Side-chain changes in a nanobody against a Tudor domain

A small protein covered in charged and polar side chains offers little greasy surface to bury, so a binder must compete with water for nearly every group it touches. That is the problem posed by this target, a hypervirulence associated TUDOR domain-containing protein from Alphaproteobacteria, possibly represented here by a single domain.

Target sequence: MRREFEHGDAVSWDTSQGKTEGRVVRKQTSQTKIKGHIVKASAENPQYIVESDKSGKRAAHKPEELRKV

Starting nanobody, 122 residues: DVQLVESGGGLVQPGGSLRLSCAASGFTLSIYEMGWFRQAPGKEREFIGAIDVADGETWYAYSEKGRFTISRDNSKNTLYLQMNSLRPEDTAVYYCAADTADDETPDEWNYWGQGTLVTVSS

Folding the sequences together gives this model.
């Protein structure tokens, strides 16, 4: 069973500098780009766009990479 | 490298408006995102909002109450922050930041301007 999140959910994820907290922006079900990187999301393999509370930076993460805070 | 220069700060009365500019210049680095921050005296730097350079999508800190608008002039590499309904608590140094892809620290912005002071006082 895949984890599901909604817009505004408080979440955490791991980064190269440790755990970061932020908010879910949206569920992404099609290919897109963030910071010049292709996000290979699809309906079968969705990802979530998240936004760091500290930096405002956005990233894409698979559902299993996110934890509700 | 990228250089960022903010301008447009100054003294404004409560309820007033101000438009800040951030001119980006430099060599051939790709800028993927630009953003605005502020730092009030004695406080940590606070994210205001950002824009994706390629598609023009803007987003704002969750605490933002809709008084600030970010826009960009694509032809001049200039980022703007329109601030309306200003209040004394908006007094801060305002910083422009830019992000080029593939940095080591995904929660850090690569380039920062010197800041422009906004003072909201009667």
């Amino acid at each position: 069973m895949r984890r599901e999140f909604e817009h505004g959910d408080a979440v955490s994820w791991d980064t190269s500098q440790g755990k970061t907290e932020g908010r879910v922006v949206r569920k992404q079900t099609s290919q897109t780009k963030i910071k010049g990187h292709i996000v290979k999301a699809s309906a079968e393999n969705p990802q979530y766009i998240v936004e760091s509370d500290k930096s405002g930076k956005r990233a894409a993460h698979k559902p299993e990479e996110l934890r509700k805070v | 490298d990228v250089q960022l220069v903010e301008s447009g700060g100054g003294l404004v009365q409560p309820g007033g408006s101000l438009r800040l500019s951030c001119a980006a210049s430099g060599f051939t680095l790709s800028i993927y995102e630009m953003g605005w921050f502020r730092q009030a005296p004695g406080k940590e730097r606070e994210f205001i909002g950002a824009i994706d350079v390629a598609d023009g999508e803007t987003w704002y800190a969750y605490s933002e109450k809709g008084r600030f608008t970010i826009s960009r002039d694509n032809s001049k590499n200039t980022l703007y922050l329109q601030m309306n309904s200003l209040r004394p608590e908006d007094t801060a140094v305002y910083y422009c930041a830019a992000d080029t892809a593939d940095d080591e620290t995904p929660d850090e912005w690569n380039y920062w301007g010197q800041g422009t002071l906004v003072t909201v006082s009667s």

All structures and outcomes here are computed, and none has been confirmed by experiment. Numbering runs sequentially along each chain and follows no antibody scheme. Each variant is made from the current lead and compared with it. At first that is the starting design, which cannot be placed on the target with confidence.

The Trp59Leu/Asp102Gly variant underperforms the current lead in predicted binding. It trades an aromatic ring in the binder's CDR2 loop for a smaller aliphatic group and removes an acid from CDR3. Neither design has a reliable pose, so contacts cannot explain the loss.

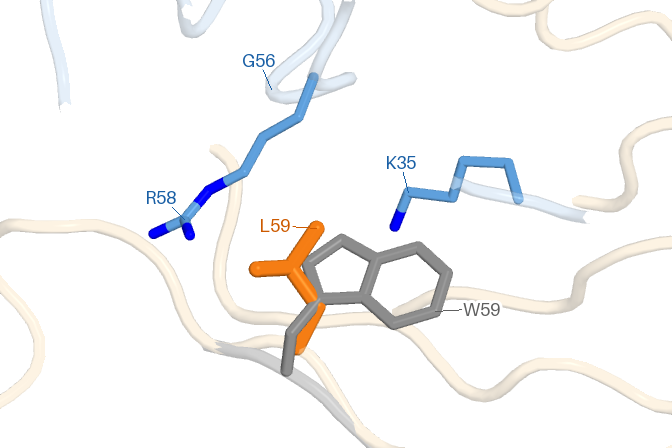
Trp59Leu near target Lys35, Gly56 and Arg58, with the old binder laid onto the new pose, the old side chain gray, the new one orange and target residues blue. Each close-up shows one of several predicted models, with close polar atoms joined by dashes; the text goes by what most predictions agree on, which may be fewer bonds.

In terms of modelled binding, Trp59Tyr/Asp99Asn is a step backward. Binder position 59 stays aromatic, while position 99 keeps its shape and loses its charge. The pose remains uncertain, and either change could contribute.

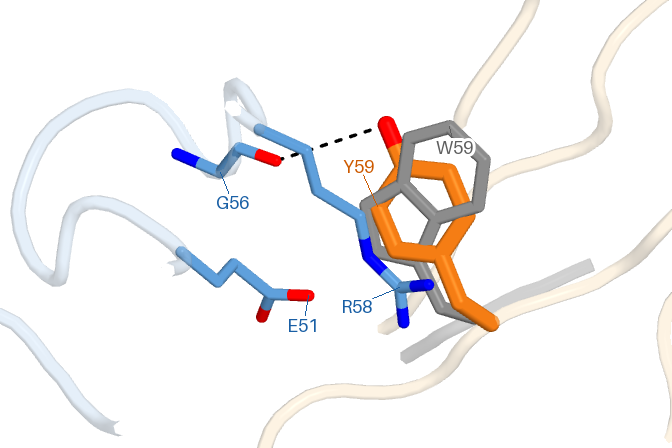
Trp59Tyr beside target Glu51, Gly56 and Arg58.

With Trp59Tyr alone, the binder is expected to bind less tightly. There are no dependable contacts to read, but the single change suggests that a phenol ring cannot stand in for the larger indole.

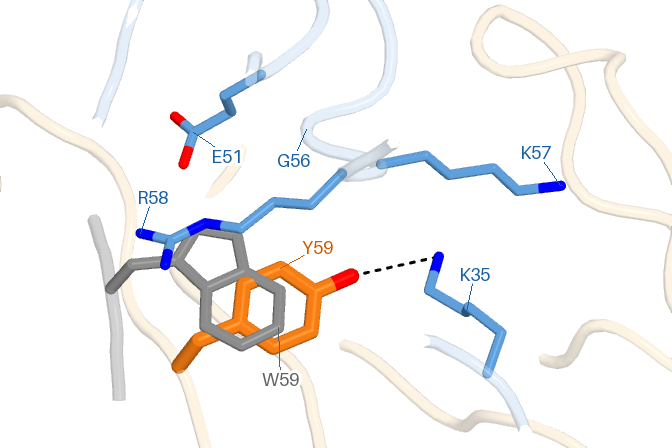
Trp59Tyr with target Lys35, Glu51, Gly56, Lys57 and Arg58.

The Trp109Gln variant's predicted binding falls below that of the current lead. Glutamine can still donate a hydrogen bond but lacks tryptophan's broad, flat face. That surface may matter in CDR3, although no settled pose shows how.

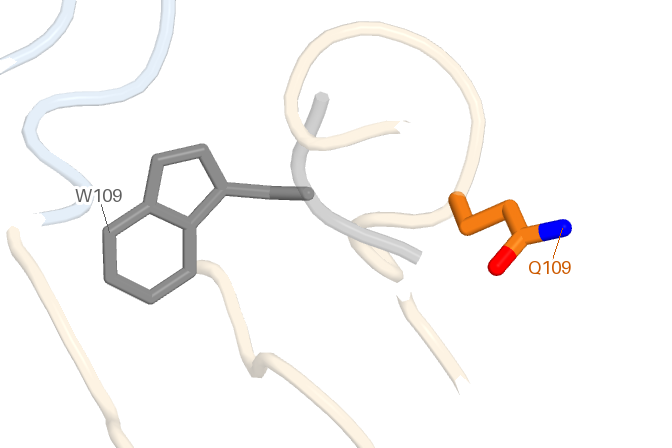
Trp109Gln, with the old binder laid onto the new pose and no target residue close enough to draw.

For computed binding, Trp59Glu/Pro106Glu is a setback. Two ring-bearing binder residues become flexible acids, and the placement is still unresolved. Extra negative charge is apparently not enough, despite the target's many lysines and arginines.

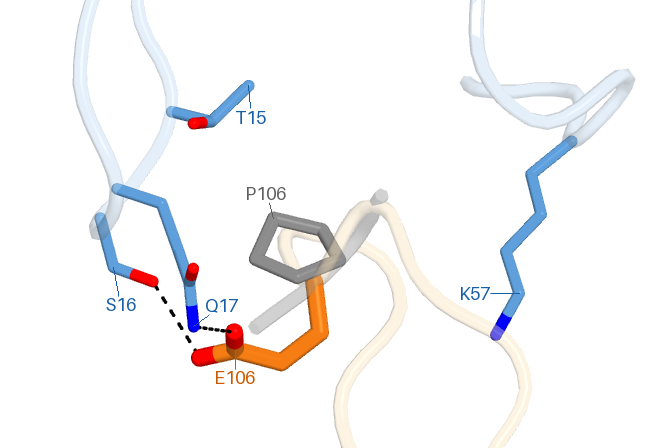
Pro106Glu near target Thr15, Ser16, Gln17 and Lys57.

With Asp99Glu/Asp107Lys, weaker binding is expected. One CDR3 acid grows by a methylene group and another gives way to a base. Without a trustworthy pose or the single changes, the effects of reach and charge cannot be separated.

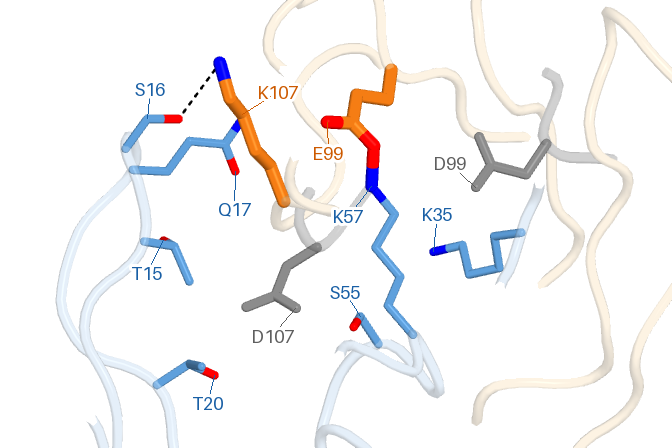
Asp107Lys and Asp99Glu among target Thr15, Ser16, Gln17, Thr20, Lys35, Ser55 and Lys57.

The Glu57Asp variant parallels the current lead in predicted binding. The shortened CDR2 acid makes no consistent contact with the target, which fits the neutral result. The change is not kept.

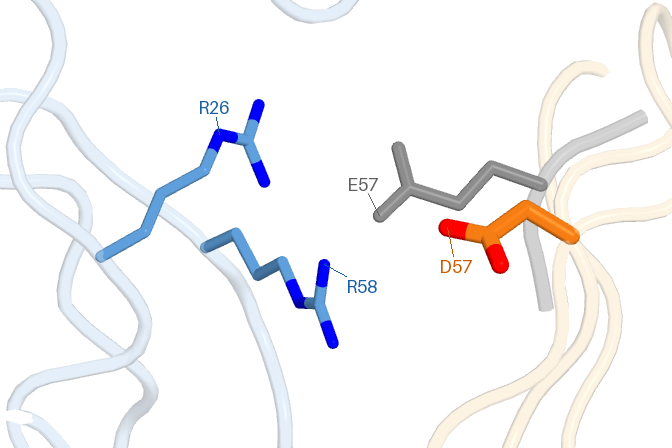
Glu57Asp with target Arg26 and Arg58.

In terms of modelled binding, Tyr32Gln is neither a gain nor a loss. An amide replaces an aromatic ring in CDR1, and the pose is uncertain with either, so little can be concluded about this position. The starting design remains the current lead.

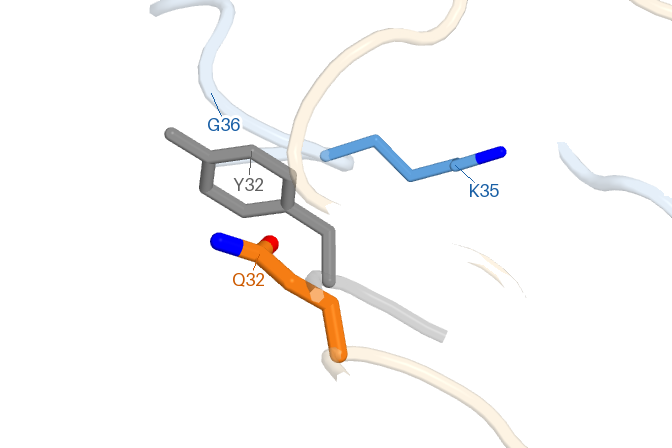
Tyr32Gln beside target Lys35 and Gly36.

With Ala101Ser/Asp103Thr, the binder is expected to bind far more tightly. A well-defined pose appears, in which binder Ser101 and Thr103 both hydrogen-bond through their backbones to target Lys35. Because these bonds use the main chain, the new side chains may act indirectly, favoring a CDR3 shape that fits around the lysine. Neither change can be credited alone, and both are carried forward in the new lead.

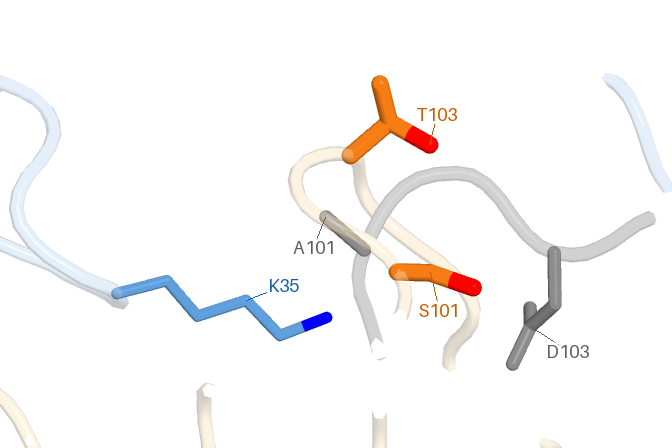
Asp103Thr and Ala101Ser at target Lys35, with the old binder laid onto the new pose.

The Asp99Ser variant underperforms this lead in predicted binding. Binder Asp99 forms salt bridges with target Lys35 and Lys57 and rests against the latter, whereas serine offers only a hydrogen bond to Lys57. The backbone bonds from binder residues 101 to 103 to target Lys35 and His37 also disappear, and new contacts, including a salt bridge from binder Glu57 to target Arg58, do not compensate. The carboxylate probably holds both lysines where the rest of the loop can meet them.

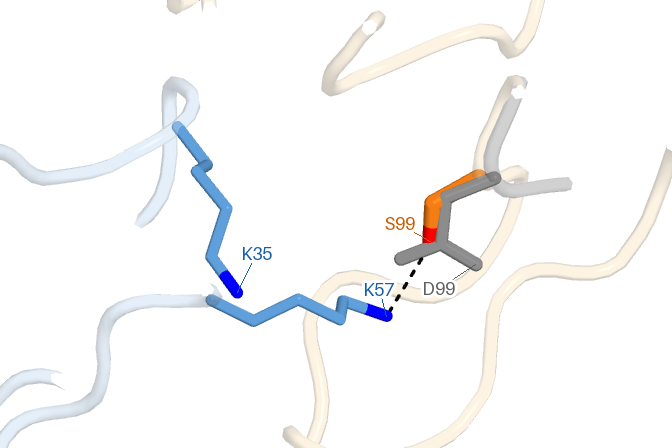
Asp99Ser with target Lys35 and Lys57.

For computed binding, Glu33Lys/Asp99Ser is a large step backward. In the current lead, binder Glu33 lies against target Lys35, the same lysine that Asp99 pairs with. Replacing both acids leaves no reliable pose. The loss exceeds that of Asp99Ser alone, plausibly because the added lysine is repelled by the target's own.

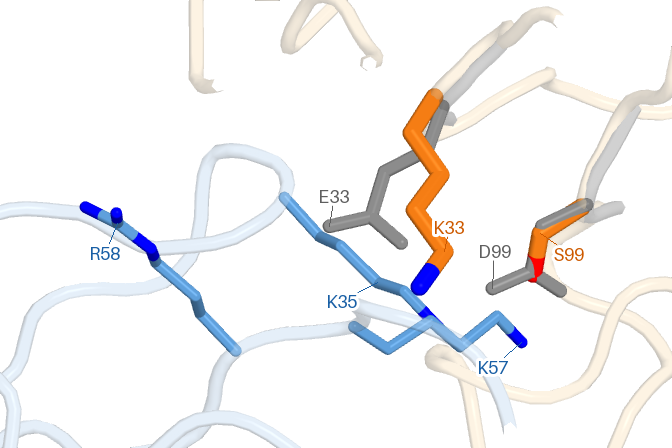
Glu33Lys and Asp99Ser near target Lys35, Lys57 and Arg58, with the variant laid onto the earlier design's pose.

With Tyr32Asp/Glu33Asn, the binder is expected to bind much less tightly. Both original CDR1 residues press against target Lys35, and neither replacement keeps a steady contact. Binder Asp52 and Ser101 also lose their bonds to that lysine, and binder Asp102 loses its backbone bond to target His37. Net charge is unchanged, so the likelier problem is that the shorter side chains cannot reach the lysine to enclose it.

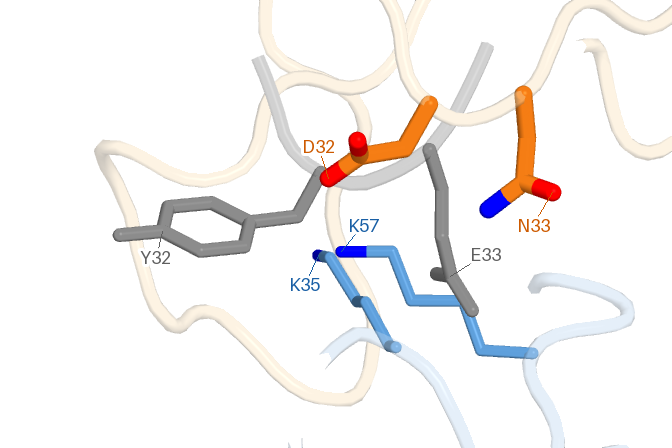
Glu33Asn and Tyr32Asp with target Lys35 and Lys57.

The Asp52Tyr variant's modelled binding falls short of the current lead's. Binder Asp52 hydrogen-bonds to the backbone of target Lys35, while tyrosine merely leans on that residue. A short acceptor seems to suit this stretch of main chain better than a bulky ring, even though binder Glu33 and Asp107 pick up contacts elsewhere.

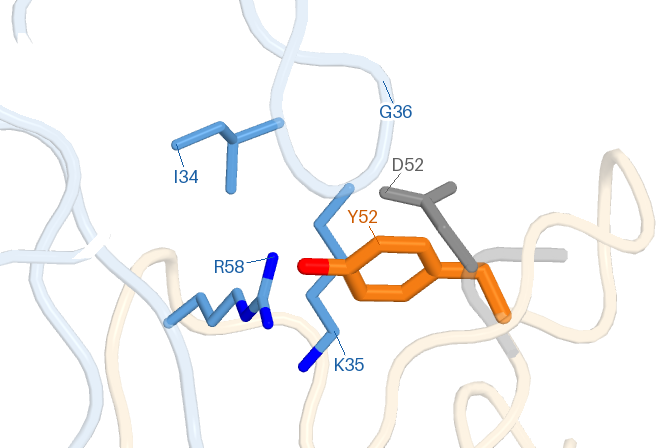
Asp52Tyr beside target Ile34, Lys35, Gly36 and Arg58.

In terms of predicted binding, Glu33Ala/Glu108Tyr is about level with the current lead. Alanine gives up the contact with target Lys35. Binder Tyr108 packs against target Gln17 where glutamate makes a hydrogen bond, and its backbone bond to target Lys57 persists. Either both acids are dispensable or the losses are offset, perhaps by new contacts from binder Pro106 and Asp107. The pair is not carried forward.

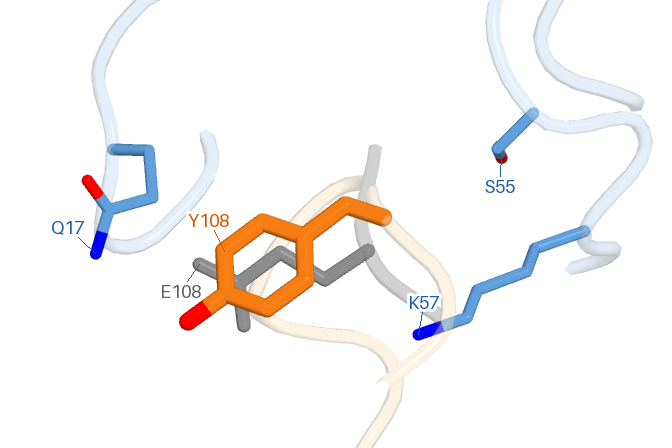
Glu108Tyr with target Gln17, Ser55 and Lys57.

With Trp59Tyr, now made in the Ala101Ser/Asp103Thr background, weaker binding is again expected. Both rings lie against target Arg58, but only tryptophan hydrogen-bonds to the backbone of target Gly56. The indole appears to supply a packing face and a well-placed NH together. A new bond from binder Tyr62 to target His7 does not make up the difference.

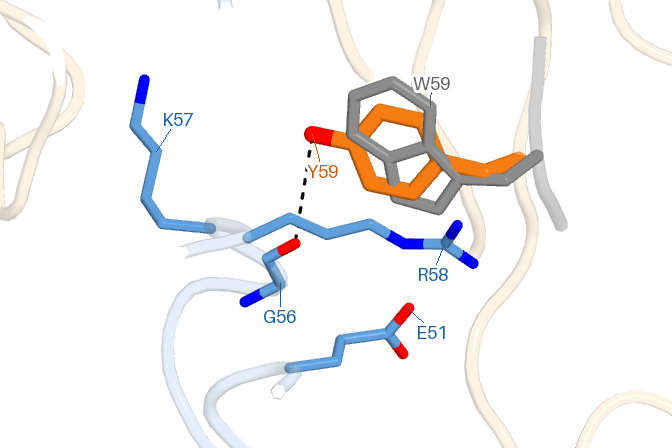
Trp59Tyr near target Glu51, Gly56, Lys57 and Arg58.

The Pro106Ser variant outperforms the current lead in predicted binding. Proline sits against target Thr15 and Thr20 and makes backbone bonds to target Ser52 and Ser55, whereas serine only grazes the surface. The added contacts lie elsewhere in CDR3: binder Ser101 gains a hydrogen bond to target Lys35, binder Asp102 gains one to target His37, and binder Asp107 settles against target Thr15. Removing the proline ring may free the loop to seat these neighbors better. This variant becomes the current lead.

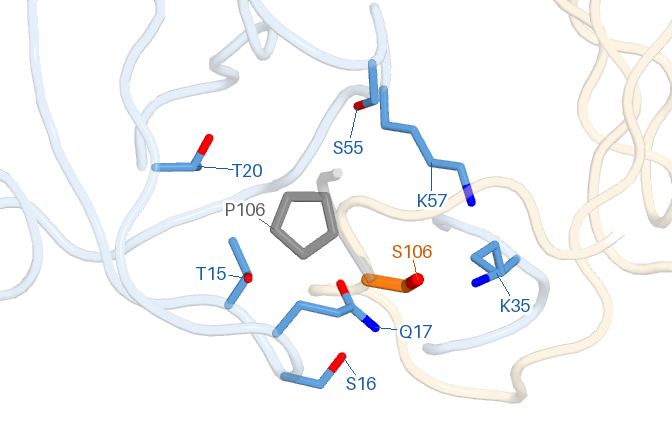
Pro106Ser among target Thr15, Ser16, Gln17, Thr20, Lys35, Ser55 and Lys57.

For modelled binding, Asp55Lys/Asp107Ala is a major setback. Binder Asp107 hydrogen-bonds to target Thr20, Ser52 and Ser55, a cluster of hydroxyl groups well suited to a carboxylate, and alanine scarcely reaches the target. Binder Lys55 gains a bond to the backbone of target Lys33, which the aspartate only brushes, but binder Asp52, Ser101 and Asp102 all lose hydrogen bonds. Abandoning the hydroxyl cluster is the likelier cause, although the two changes are not tested separately.

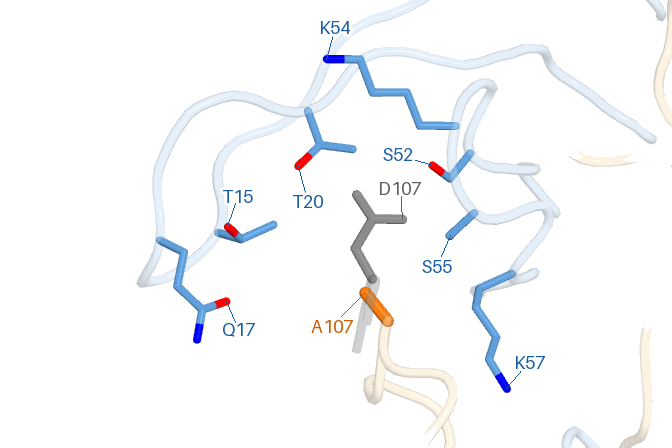
Asp107Ala with target Thr15, Gln17, Thr20, Ser52, Lys54, Ser55 and Lys57.

With Thr103Asp/Glu104Ile, the binder is expected to bind more tightly. Binder position 103 returns to aspartate, keeping its backbone bond to target Lys35 and adding a hydrogen bond to target Ser16. Binder Ile104 covers target Ile34 and His37, as glutamate does, and also meets Lys35; a branched hydrocarbon plausibly suits this patch better than a charge. Binder Ser106 gains a bond to target Gln17, Asp102 trades its backbone bond to target His37 for packing, and Ser101 keeps only its backbone bond to target Lys35. The two changes share the credit and are both kept.

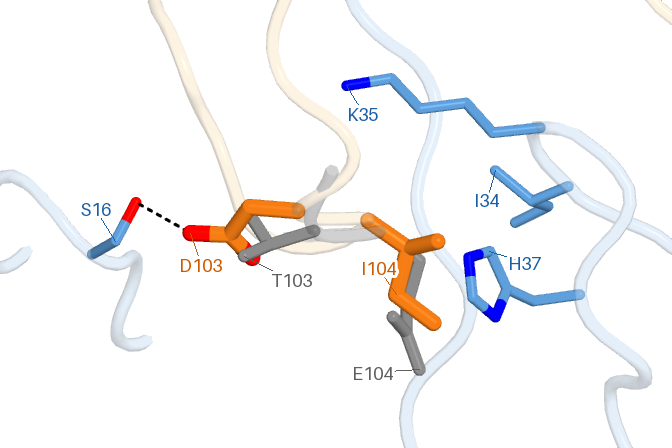
Glu104Ile and Thr103Asp beside target Ser16, Ile34, Lys35 and His37.

The Glu33Arg/Thr105Arg variant falls far below the current lead in predicted binding. Binder Glu33 by now forms a salt bridge with target Lys57; arginine loses it and brings a positive charge close to target Lys35. Binder position 105 keeps its main-chain bond with target Ser16, but the links from binder Asp52 to target Lys35 and from binder Asp107 to target Lys54 are among those lost. Repulsion at position 33 would fit the earlier lysine variant too, though neither isolates it.

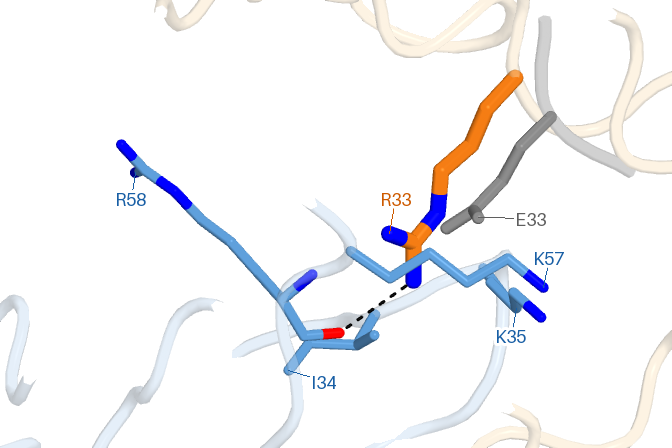
Glu33Arg near target Ile34, Lys35, Lys57 and Arg58.

The best design overall is the Thr103Asp/Glu104Ile variant, which differs from the start by Ala101Ser/Glu104Ile/Pro106Ser. Its interface is modelled with confidence, and its predicted binding is far better than that of the start.

Final sequence: DVQLVESGGGLVQPGGSLRLSCAASGFTLSIYEMGWFRQAPGKEREFIGAIDVADGETWYAYSEKGRFTISRDNSKNTLYLQMNSLRPEDTAVYYCAADTSDDITSDEWNYWGQGTLVTVSS

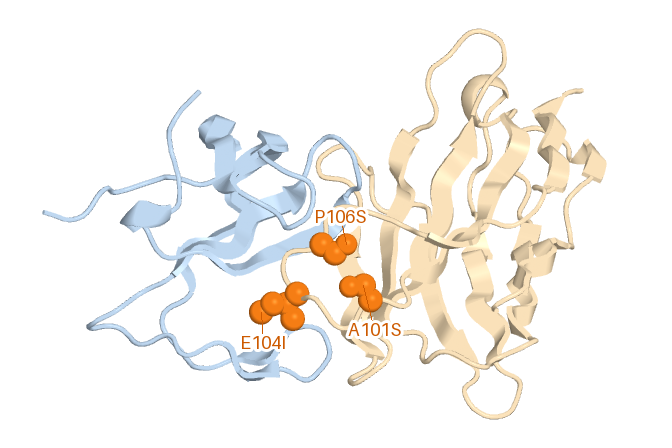
The whole final complex, with the target pale blue, the binder pale orange and the side chains that differ from the start as orange spheres.

The predictions favor a binder that surrounds target Lys35 and Lys57 with well-placed acids and packing surfaces. Binder Asp99 pairs with both lysines, and binder Asp52 holds the backbone of target Lys35; a single change at either costs predicted binding. Binder Tyr32 and Glu33 help enclose the site, although alanine at 33 is tolerated alongside Glu108Tyr. Tryptophan is favored at binder positions 59 and 109, where the indoles bond to the backbone of target Gly56 and Ser55 and lie against target Arg58 and Lys57, respectively. The binder's framework adds Phe47 and Tyr62, neither of which is varied.

Along the rest of CDR3, the predictions favor serine over proline at 106 and, on the evidence of paired changes, a small polar residue at 101, a hydrophobic one at 104 against target Ile34 and His37, and aspartate at 107 in the target's hydroxyl cluster. They weigh against positive charge at binder position 33, shortening 32 and 33 together, removing the acids at 52, 99 or 107, and replacing either tryptophan with a smaller residue.